# Reading a nanobody interface on a UspA domain

The surface this nanobody covers is a largely acidic face of a UspA domain-containing protein from Chloroflexota, where a helix rich in glutamate and aspartate runs beside an exposed strand. All structures and binding effects here are computed estimates that await experimental testing.

Target sequence: MTLRDILVPVDGSDASLEAVSLACMTAKRNKGKVYVVYVVEVHRSLPLDADLRPEAIKGEDVLDRAERRAEEVDFEVEGELLQARDAAHAIVDEAIERSVSGIILGVGYKRPLTEGTGLAWPRGGKPAPLRGEFRLGRVSQYVLENAPCEVWLIRLPMAE

Starting nanobody: QVQLQESGGGLVQAGGSLRLSCAAAGRNFSNYNMGWFRQAPGKEREFVGTMRAFSGRTYYADSVKGRFIISRDNAKNTVYLQMNSLKPEDTAVYYCAARRGRTLKEDNVDYWGQGTQVTVSS

A model of the two together, with the target as the first chain:
Amino acid sequence: MTLRDILVPVDGSDASLEAVSLACMTAKRNKGKVYVVYVVEVHRSLPLDADLRPEAIKGEDVLDRAERRAEEVDFEVEGELLQARDAAHAIVDEAIERSVSGIILGVGYKRPLTEGTGLAWPRGGKPAPLRGEFRLGRVSQYVLENAPCEVWLIRLPMAE
Amino acid sequence: QVQLQESGGGLVQAGGSLRLSCAAAGRNFSNYNMGWFRQAPGKEREFVGTMRAFSGRTYYADSVKGRFIISRDNAKNTVYLQMNSLKPEDTAVYYCAARRGRTLKEDNVDYWGQGTQVTVSS
């Protein structure tokens, strides 16, 4: 199975930007395209085309960072800023519209590590190392359940 | 399914100003990145400038930077090109362009206007 055209949702997190790098290396090898999307969620009390310029500018800055990550591997991405009621739905709809072969999501931990679970593997009998409590976010869960294509999750090592 | 109509072209003396308008008919004008291209006689069509949907960020070709200003009015479905300090080399047919994607290039435009002639006399 080979990803060719890839959609990468970004929110500015390190995990989302690493997803861009992975997508670019994968698409470059397979001569595909990478679409990078930032979604501005519009509250129901506002029209869908409401002027959310501060949030749109933030999204443009994130997309600029994604483009620089792509340049680092000699690859050009196609960035897009969207306004939508629900980012999860918008991502799946975009994947369908672009007929991508896969979505690569950067995810992180939702809770800090708690101390005292398990035992440290061959480290002198000390208490077990902290383990991350991972809880899949709403967007990632929806994409996994509803995307019509491969979905890759990239979870960076927990930083503490 | 977006139709674009330019207007405001004409003859103007060097150093003068002119404002082009591009009226859009169609759904969801506010979602489109809007831009301007121009084609001088015997030359390839070249990028002039673009304004991105939502953020309103603008980008201009070096040859017009500081002299041309793009603006838009989403309520009127119209984008404008204010051209100041015009030079004879600005003489061209000016085209309005629309695209859903962030990057606006000649080979990825979704909808083109018909063009309006601008002539700058010396």

Numbering runs sequentially along each chain, without an antibody scheme. Each round makes its swaps in the nanobody and is judged against the parent sequence, the best design so far.

## The acidic helix

Round 1. How would R102->W change the interaction with the target?

Result: It is predicted to weaken it, so the parent sequence stays. In CDR3, R102 forms salt bridges with target E60, D64 and E67, lies against L63 and pairs backbone to backbone with G79. The tryptophan variant has no reliable pose, probably because a bulky neutral ring cannot satisfy that cluster of acids.

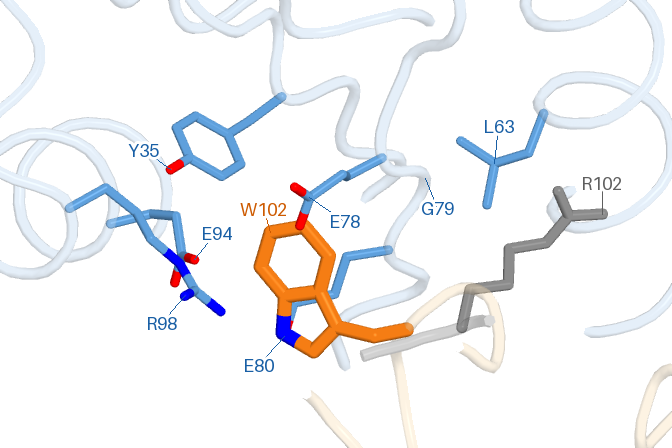
R102->W near target L63, E78, G79 and E80, with the old side chain gray, the new one orange and target residues blue. These views use one predicted model apiece and draw its polar contacts as dashes; the text goes by what most predictions agree on, which may be fewer bonds.

Round 2. What is the verdict on R52->K/R57->K?

Result: Strongly detrimental, by prediction, and neither swap is kept. In CDR2, R52 forms a salt bridge with target E60, and R57 with D61 and D64. Lysine keeps the charge but lacks arginine's flat hydrogen-bonding head, and no dependable pose emerges. Charge alone seems insufficient, though either swap could be responsible.

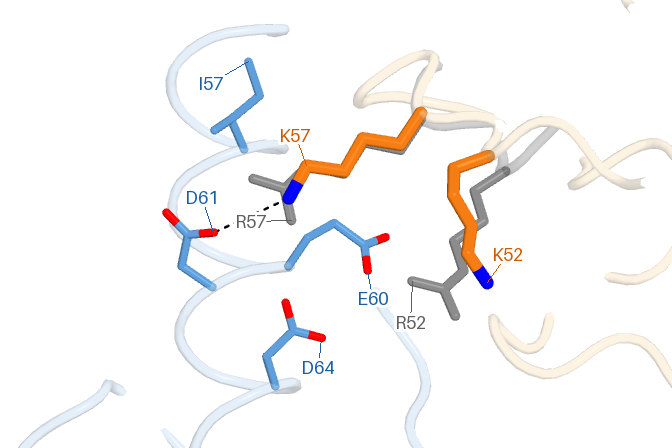
R52->K/R57->K beside target I57, E60, D61 and D64.

Round 3. Is R52->Y a gain, a loss or a wash?

Result: A large predicted gain, and this variant becomes the parent sequence. Tyrosine gives up the salt bridge with target E60 but still rests against that residue, while binder R102 gains a backbone hydrogen bond to target E78. The salt bridge appears dispensable, and the ring may help CDR3 settle against the strand.

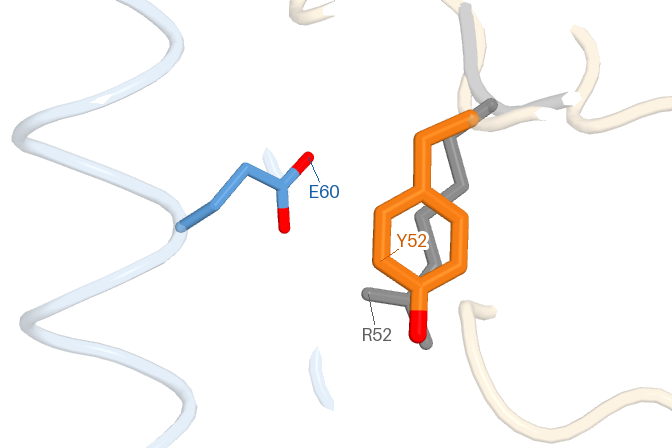
R52->Y beside target E60.

Round 4. Does binding get better or worse with S55->T?

Result: Much worse, the prediction says, and serine stays. S55 in CDR2 sits against A56, I57 and E60 on the target helix. With threonine, the complex cannot be placed with confidence. Branching so close to the backbone may crowd the helix or strain the loop.

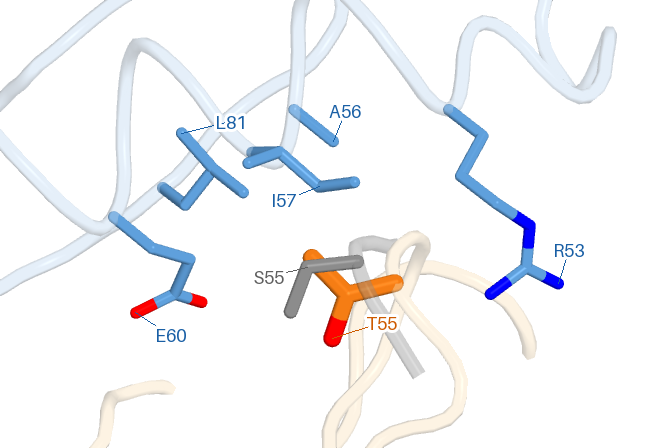
S55->T near target A56, I57 and E60.

## The exposed strand and its flanks

Round 5. Does S30->L/R100->M gain or lose affinity?

Result: It is predicted to lose a great deal, and is dropped. S30 in CDR1 only grazes target D49, whereas R100 in CDR3 forms salt bridges with target E80 and E94. The variant has no trustworthy pose. Methionine's lack of charge is a plausible cause, but the leucine may also contribute.

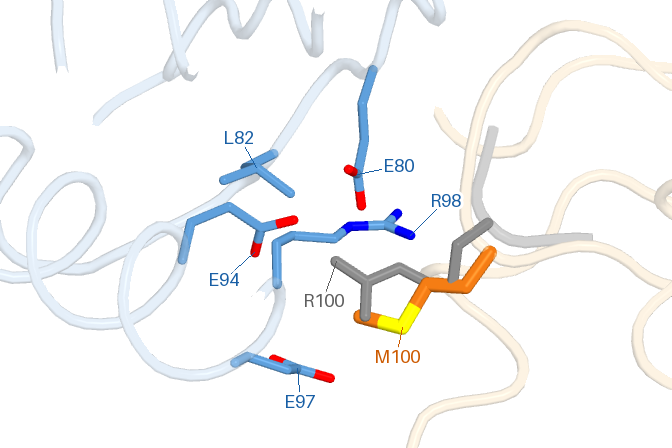
R100->M laid onto the parent's pose, near target E80, L82 and E94.

Round 6. Does F54->L make the nanobody a less effective binder?

Result: Yes, it is predicted to be less effective, so phenylalanine stays. F54 in CDR2 lies on target L81 and Q83. Leucine reaches both and adds L82, but binder R100 loses its packing and salt bridge with target E80. A flat ring may seat the nanobody on this strand better than a branched chain does.

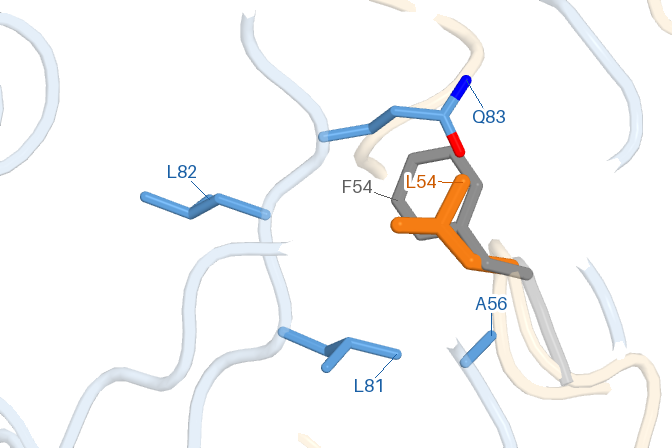
F54->L against target L81, L82 and Q83.

Round 7. How would R57->M/K105->N change the interaction?

Result: It is expected to weaken it sharply, leaving the parent sequence in place. M57 still touches target E60 but cannot keep arginine's salt bridges with D61 and D64. In CDR3, K105 pairs with target E76, whereas asparagine finds no lasting partner. Binder R102 also loses its backbone hydrogen bond to target E78. Removing both charges probably hurts on this acidic face, though their shares are unknown.

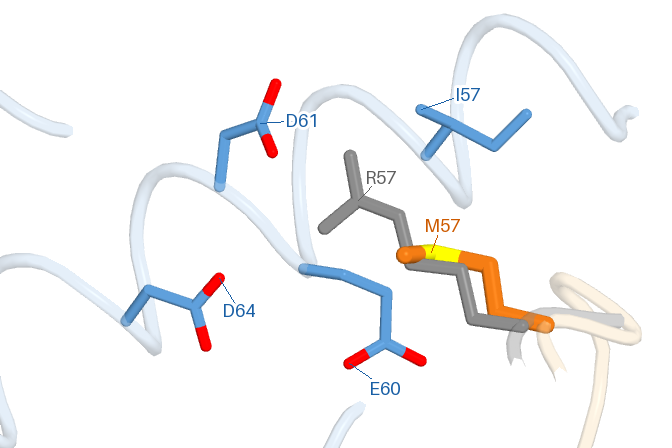
R57->M near target E60, D61 and D64.

Round 8. What is the verdict on G101->N?

Result: Highly detrimental in the prediction, so glycine remains. G101 in CDR3 just brushes target E78 and G79, yet asparagine leaves the pose uncertain. Glycine may provide the clearance or backbone flexibility that lets the neighbouring arginines reach their partners.

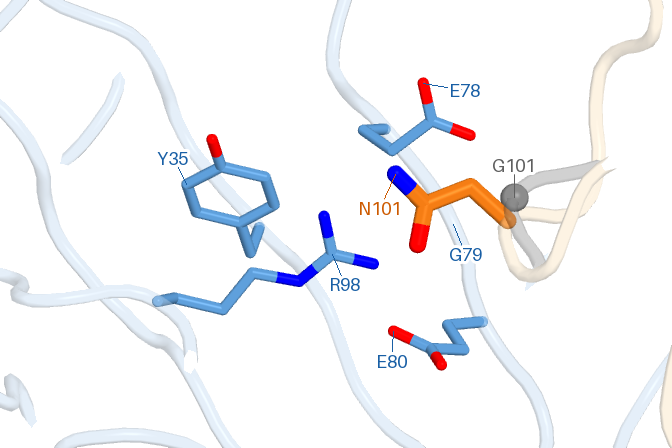
G101->N laid onto the parent's pose, near target E78, G79 and E80.

Round 9. Is F54->L/Y59->F a gain, a loss or a wash?

Result: A predicted loss, and it is set aside. L54 again spans target L81, L82 and Q83, and binder R100 again lets go of target E80. Without its hydroxyl, CDR2 position 59 loses a faint contact with target D64, and binder R102's backbone hydrogen bond to target E78 disappears. Leucine alone already fares worse, so F59 need not be the cause.

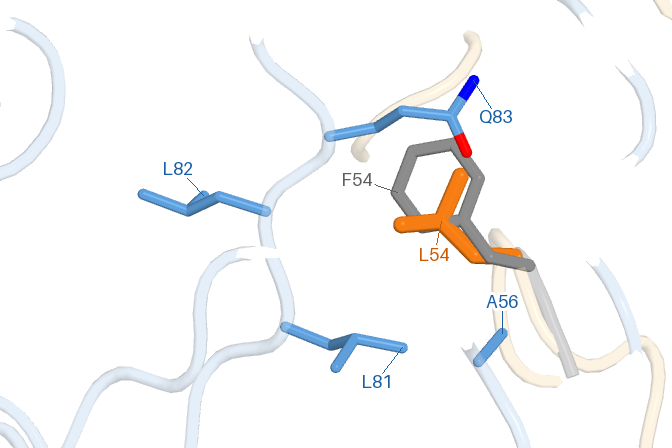
F54->L near target A56, L81, L82 and Q83.

Round 10. Does binding get better or worse with F54->Y/N108->I?

Result: Far worse, as modelled, and neither swap carries forward. Tyrosine adds a hydroxyl to the ring lying on target L81 and Q83, while isoleucine replaces a CDR3 amide that lightly touches target E78. No convincing pose results. Either a buried hydroxyl or a greasy group beside an acid could be responsible.

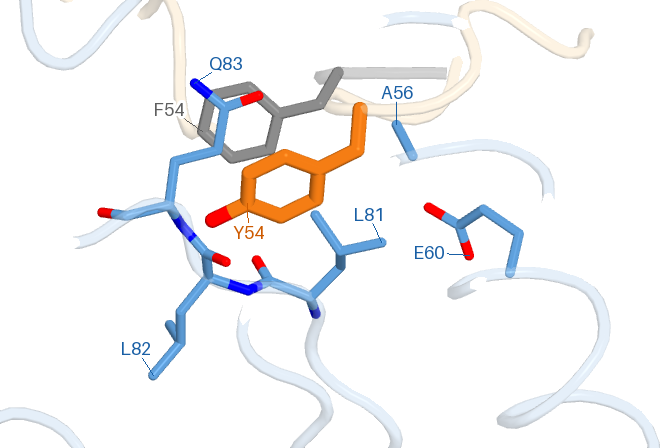
F54->Y laid onto the parent's pose, near target L81, L82 and Q83.

## The CDR3 loop and the CDR2 tip

Round 11. Does R99->H/T103->H gain or lose affinity?

Result: It loses predicted affinity, so the parent sequence stands. R99 forms a salt bridge with target E78, while H99 makes no persistent contact. T103 skims target E76, V77 and E78, whereas H103 leans on E67. Binder R102's backbone hydrogen bond to target E78 also goes. The loop may be shifting away from the strand, but neither histidine is tested alone.

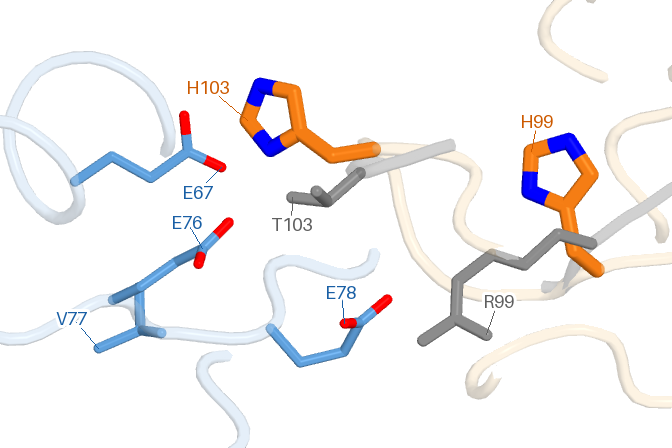
R99->H/T103->H near target E67, E76, V77 and E78.

Round 12. Does S55->Q/R99->Q make the nanobody a less effective binder?

Result: No, it is predicted to be more effective, and it becomes the parent sequence. Q55 keeps only target A56 among serine's partners, and Q99 gives up the salt bridge with target E78. Binder Y52 and R57 come off target E60, and R57 loses its pairing with D61.

In exchange, N31 in CDR1 settles on target L82 and hydrogen-bonds to the backbone of Q83, while framework N74 hydrogen-bonds to target D49. The nanobody seems to shift from the helix toward the strand, an effect that cannot be assigned to either swap alone.

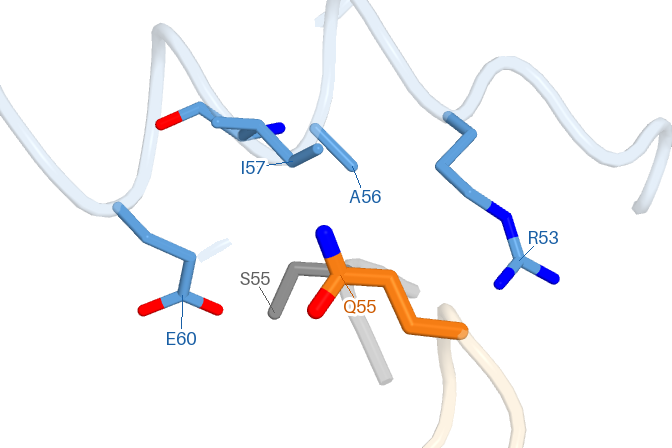
S55->Q near target R53, A56, I57 and E60.

Round 13. How would F54->H change the interaction?

Result: It is predicted to weaken it greatly, and is not kept. F54 now rests on target L82 and Q83, and the histidine variant finds no reliable pose. A smaller, more polar ring probably suits this partly hydrophobic surface poorly.

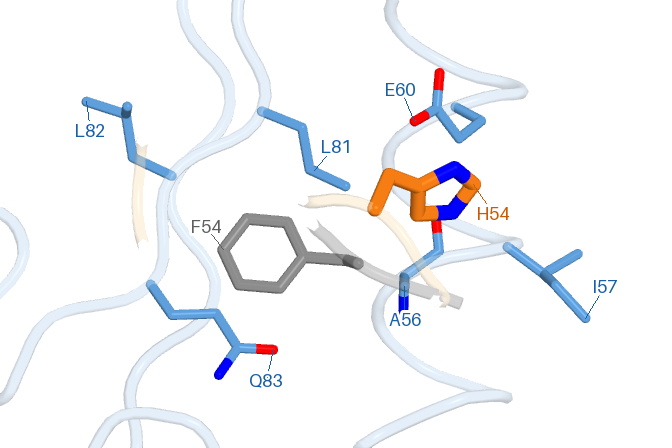
F54->H laid onto the parent's pose, near target L81, L82 and Q83.

Round 14. What is the verdict on R100->D?

Result: Severely detrimental, by prediction, so arginine stays. R100 now lies along target E80 and L82 and forms salt bridges with E94 and E97, despite the like charge of target R98 nearby. With aspartate, the pose becomes unresolved. A short, negative side chain would likely lose the packing and repel the glutamates.

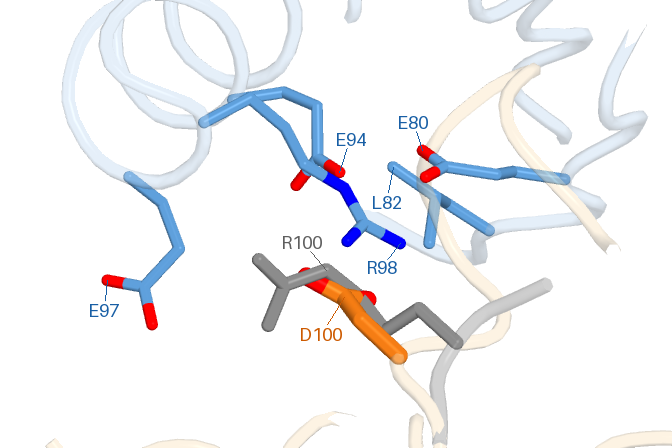
R100->D laid onto the parent's pose, among target E80, L82, E94, E97 and R98.

Round 15. Is Q55->S/V109->A a gain, a loss or a wash?

Result: A large predicted loss, and both swaps are discarded. Q55 touches target A56, V109 in CDR3 has no regular target contact, and the variant cannot be placed confidently. Serine is tolerated in earlier parents, so the contacts do not explain this. Glutamine may matter in the shifted pose, or valine may support the loop from within.

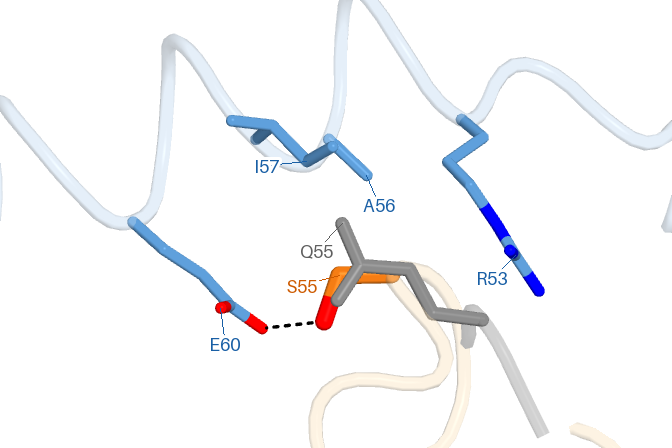
Q55->S near target R53, A56, I57 and E60.

## The two ends of the strand

Round 16. Does binding get better or worse with F54->L/N108->T?

Result: Much worse, according to the prediction, so the parent sequence holds. L54 touches target L81 and Q83 in place of L82 and Q83. N108 now hydrogen-bonds to target E78, while the shorter threonine only leans against it. Both changes plausibly loosen the hold on the strand.

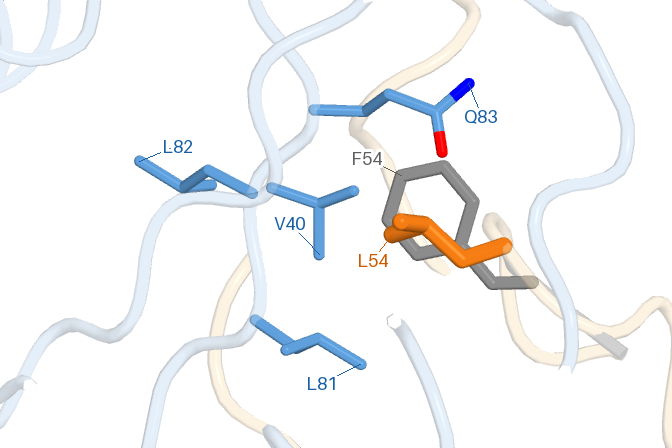
F54->L near target V40, L81, L82 and Q83.

Round 17. Does F54->W/D110->F gain or lose affinity?

Result: It is computed to lose heavily, and is not adopted. W54 reaches target D49, L81 and Q83 but leaves L82. In CDR3, F110 trades aspartate's salt bridge with target R98 for packing on E97 and R98. Binder R100 gains a salt bridge with target E80, but loses the one with E97 and its packing on E94 and E97. The added bulk apparently fails to repay the lost interactions.

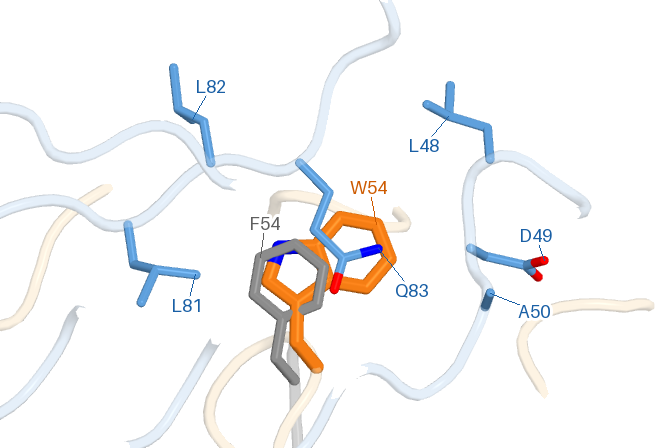
F54->W near target D49, L81, L82 and Q83.

Round 18. Does S30->L/N108->K make the nanobody a less effective binder?

Result: Yes, far less effective in the prediction, and the parent sequence stays. L30 turns a glancing contact with target L48 and D49 into real packing, and K108 replaces a hydrogen bond to target E78 with a salt bridge. However, binder F54 leaves target L82, and binder R102 and T103 lose their backbone hydrogen bonds to target E78. Attractive local contacts seem to come at the expense of the overall fit.

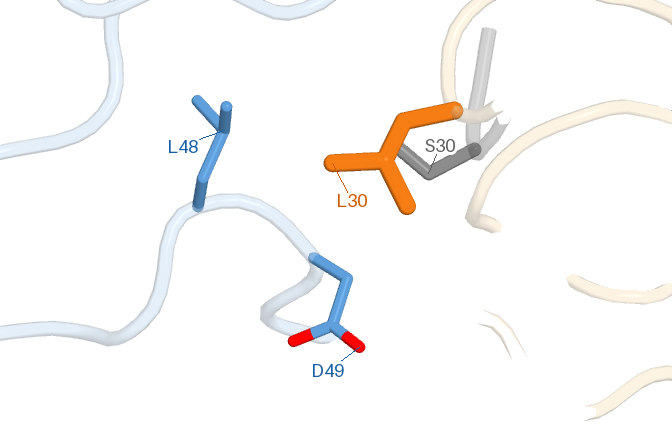
S30->L beside target L48 and D49.

## What this target wants

The best design comes from round 12 and carries R52->Y/S55->Q/R99->Q. It has a confidently modelled interface and is predicted to bind far better than the starting nanobody.

Final nanobody: QVQLQESGGGLVQAGGSLRLSCAAAGRNFSNYNMGWFRQAPGKEREFVGTMYAFQGRTYYADSVKGRFIISRDNAKNTVYLQMNSLKPEDTAVYYCAAQRGRTLKEDNVDYWGQGTQVTVSS

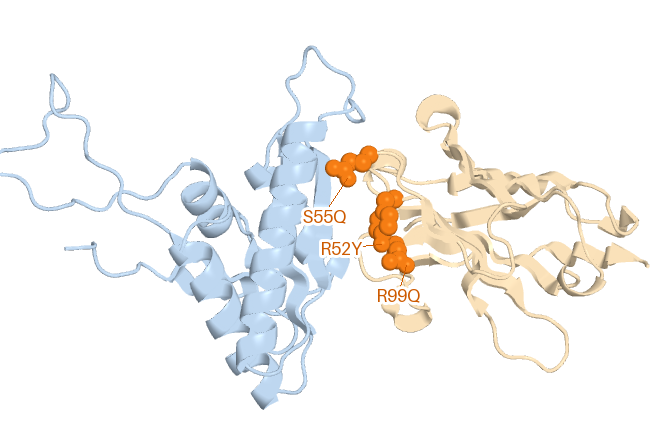
The whole final complex, with the target pale blue, the nanobody pale orange and side chains that differ from the start shown as orange spheres.

The predictions favor arginines at binder positions 100 and 102, the first reaching target E94 and E97 and the second E60, D64 and E67. Between them, glycine at 101 appears to let CDR3 lie close to the strand. Binder T103 and N108 supply hydrogen bonds to target E78, while binder D110 pairs with target R98 and binder Y111 hydrogen-bonds to target E97.

Farther along the strand, they favor phenylalanine at binder position 54 against target L82 and Q83, ahead of every replacement tried alone or in a pair. Binder N31 and N74 add polar contacts with target Q83 and D49. Tyrosine is preferred to arginine at binder position 52, and the glutamines at 55 and 99 are supported only as a pair.

The predictions argue against removing the charge at binder positions 100 or 102, branching near the backbone at 55, and adding contacts that disturb the hydrogen bonds to target E78. Acidic as this face is, the favored design sheds two arginines, which suggests that where a charge sits matters more than how much charge the binder carries.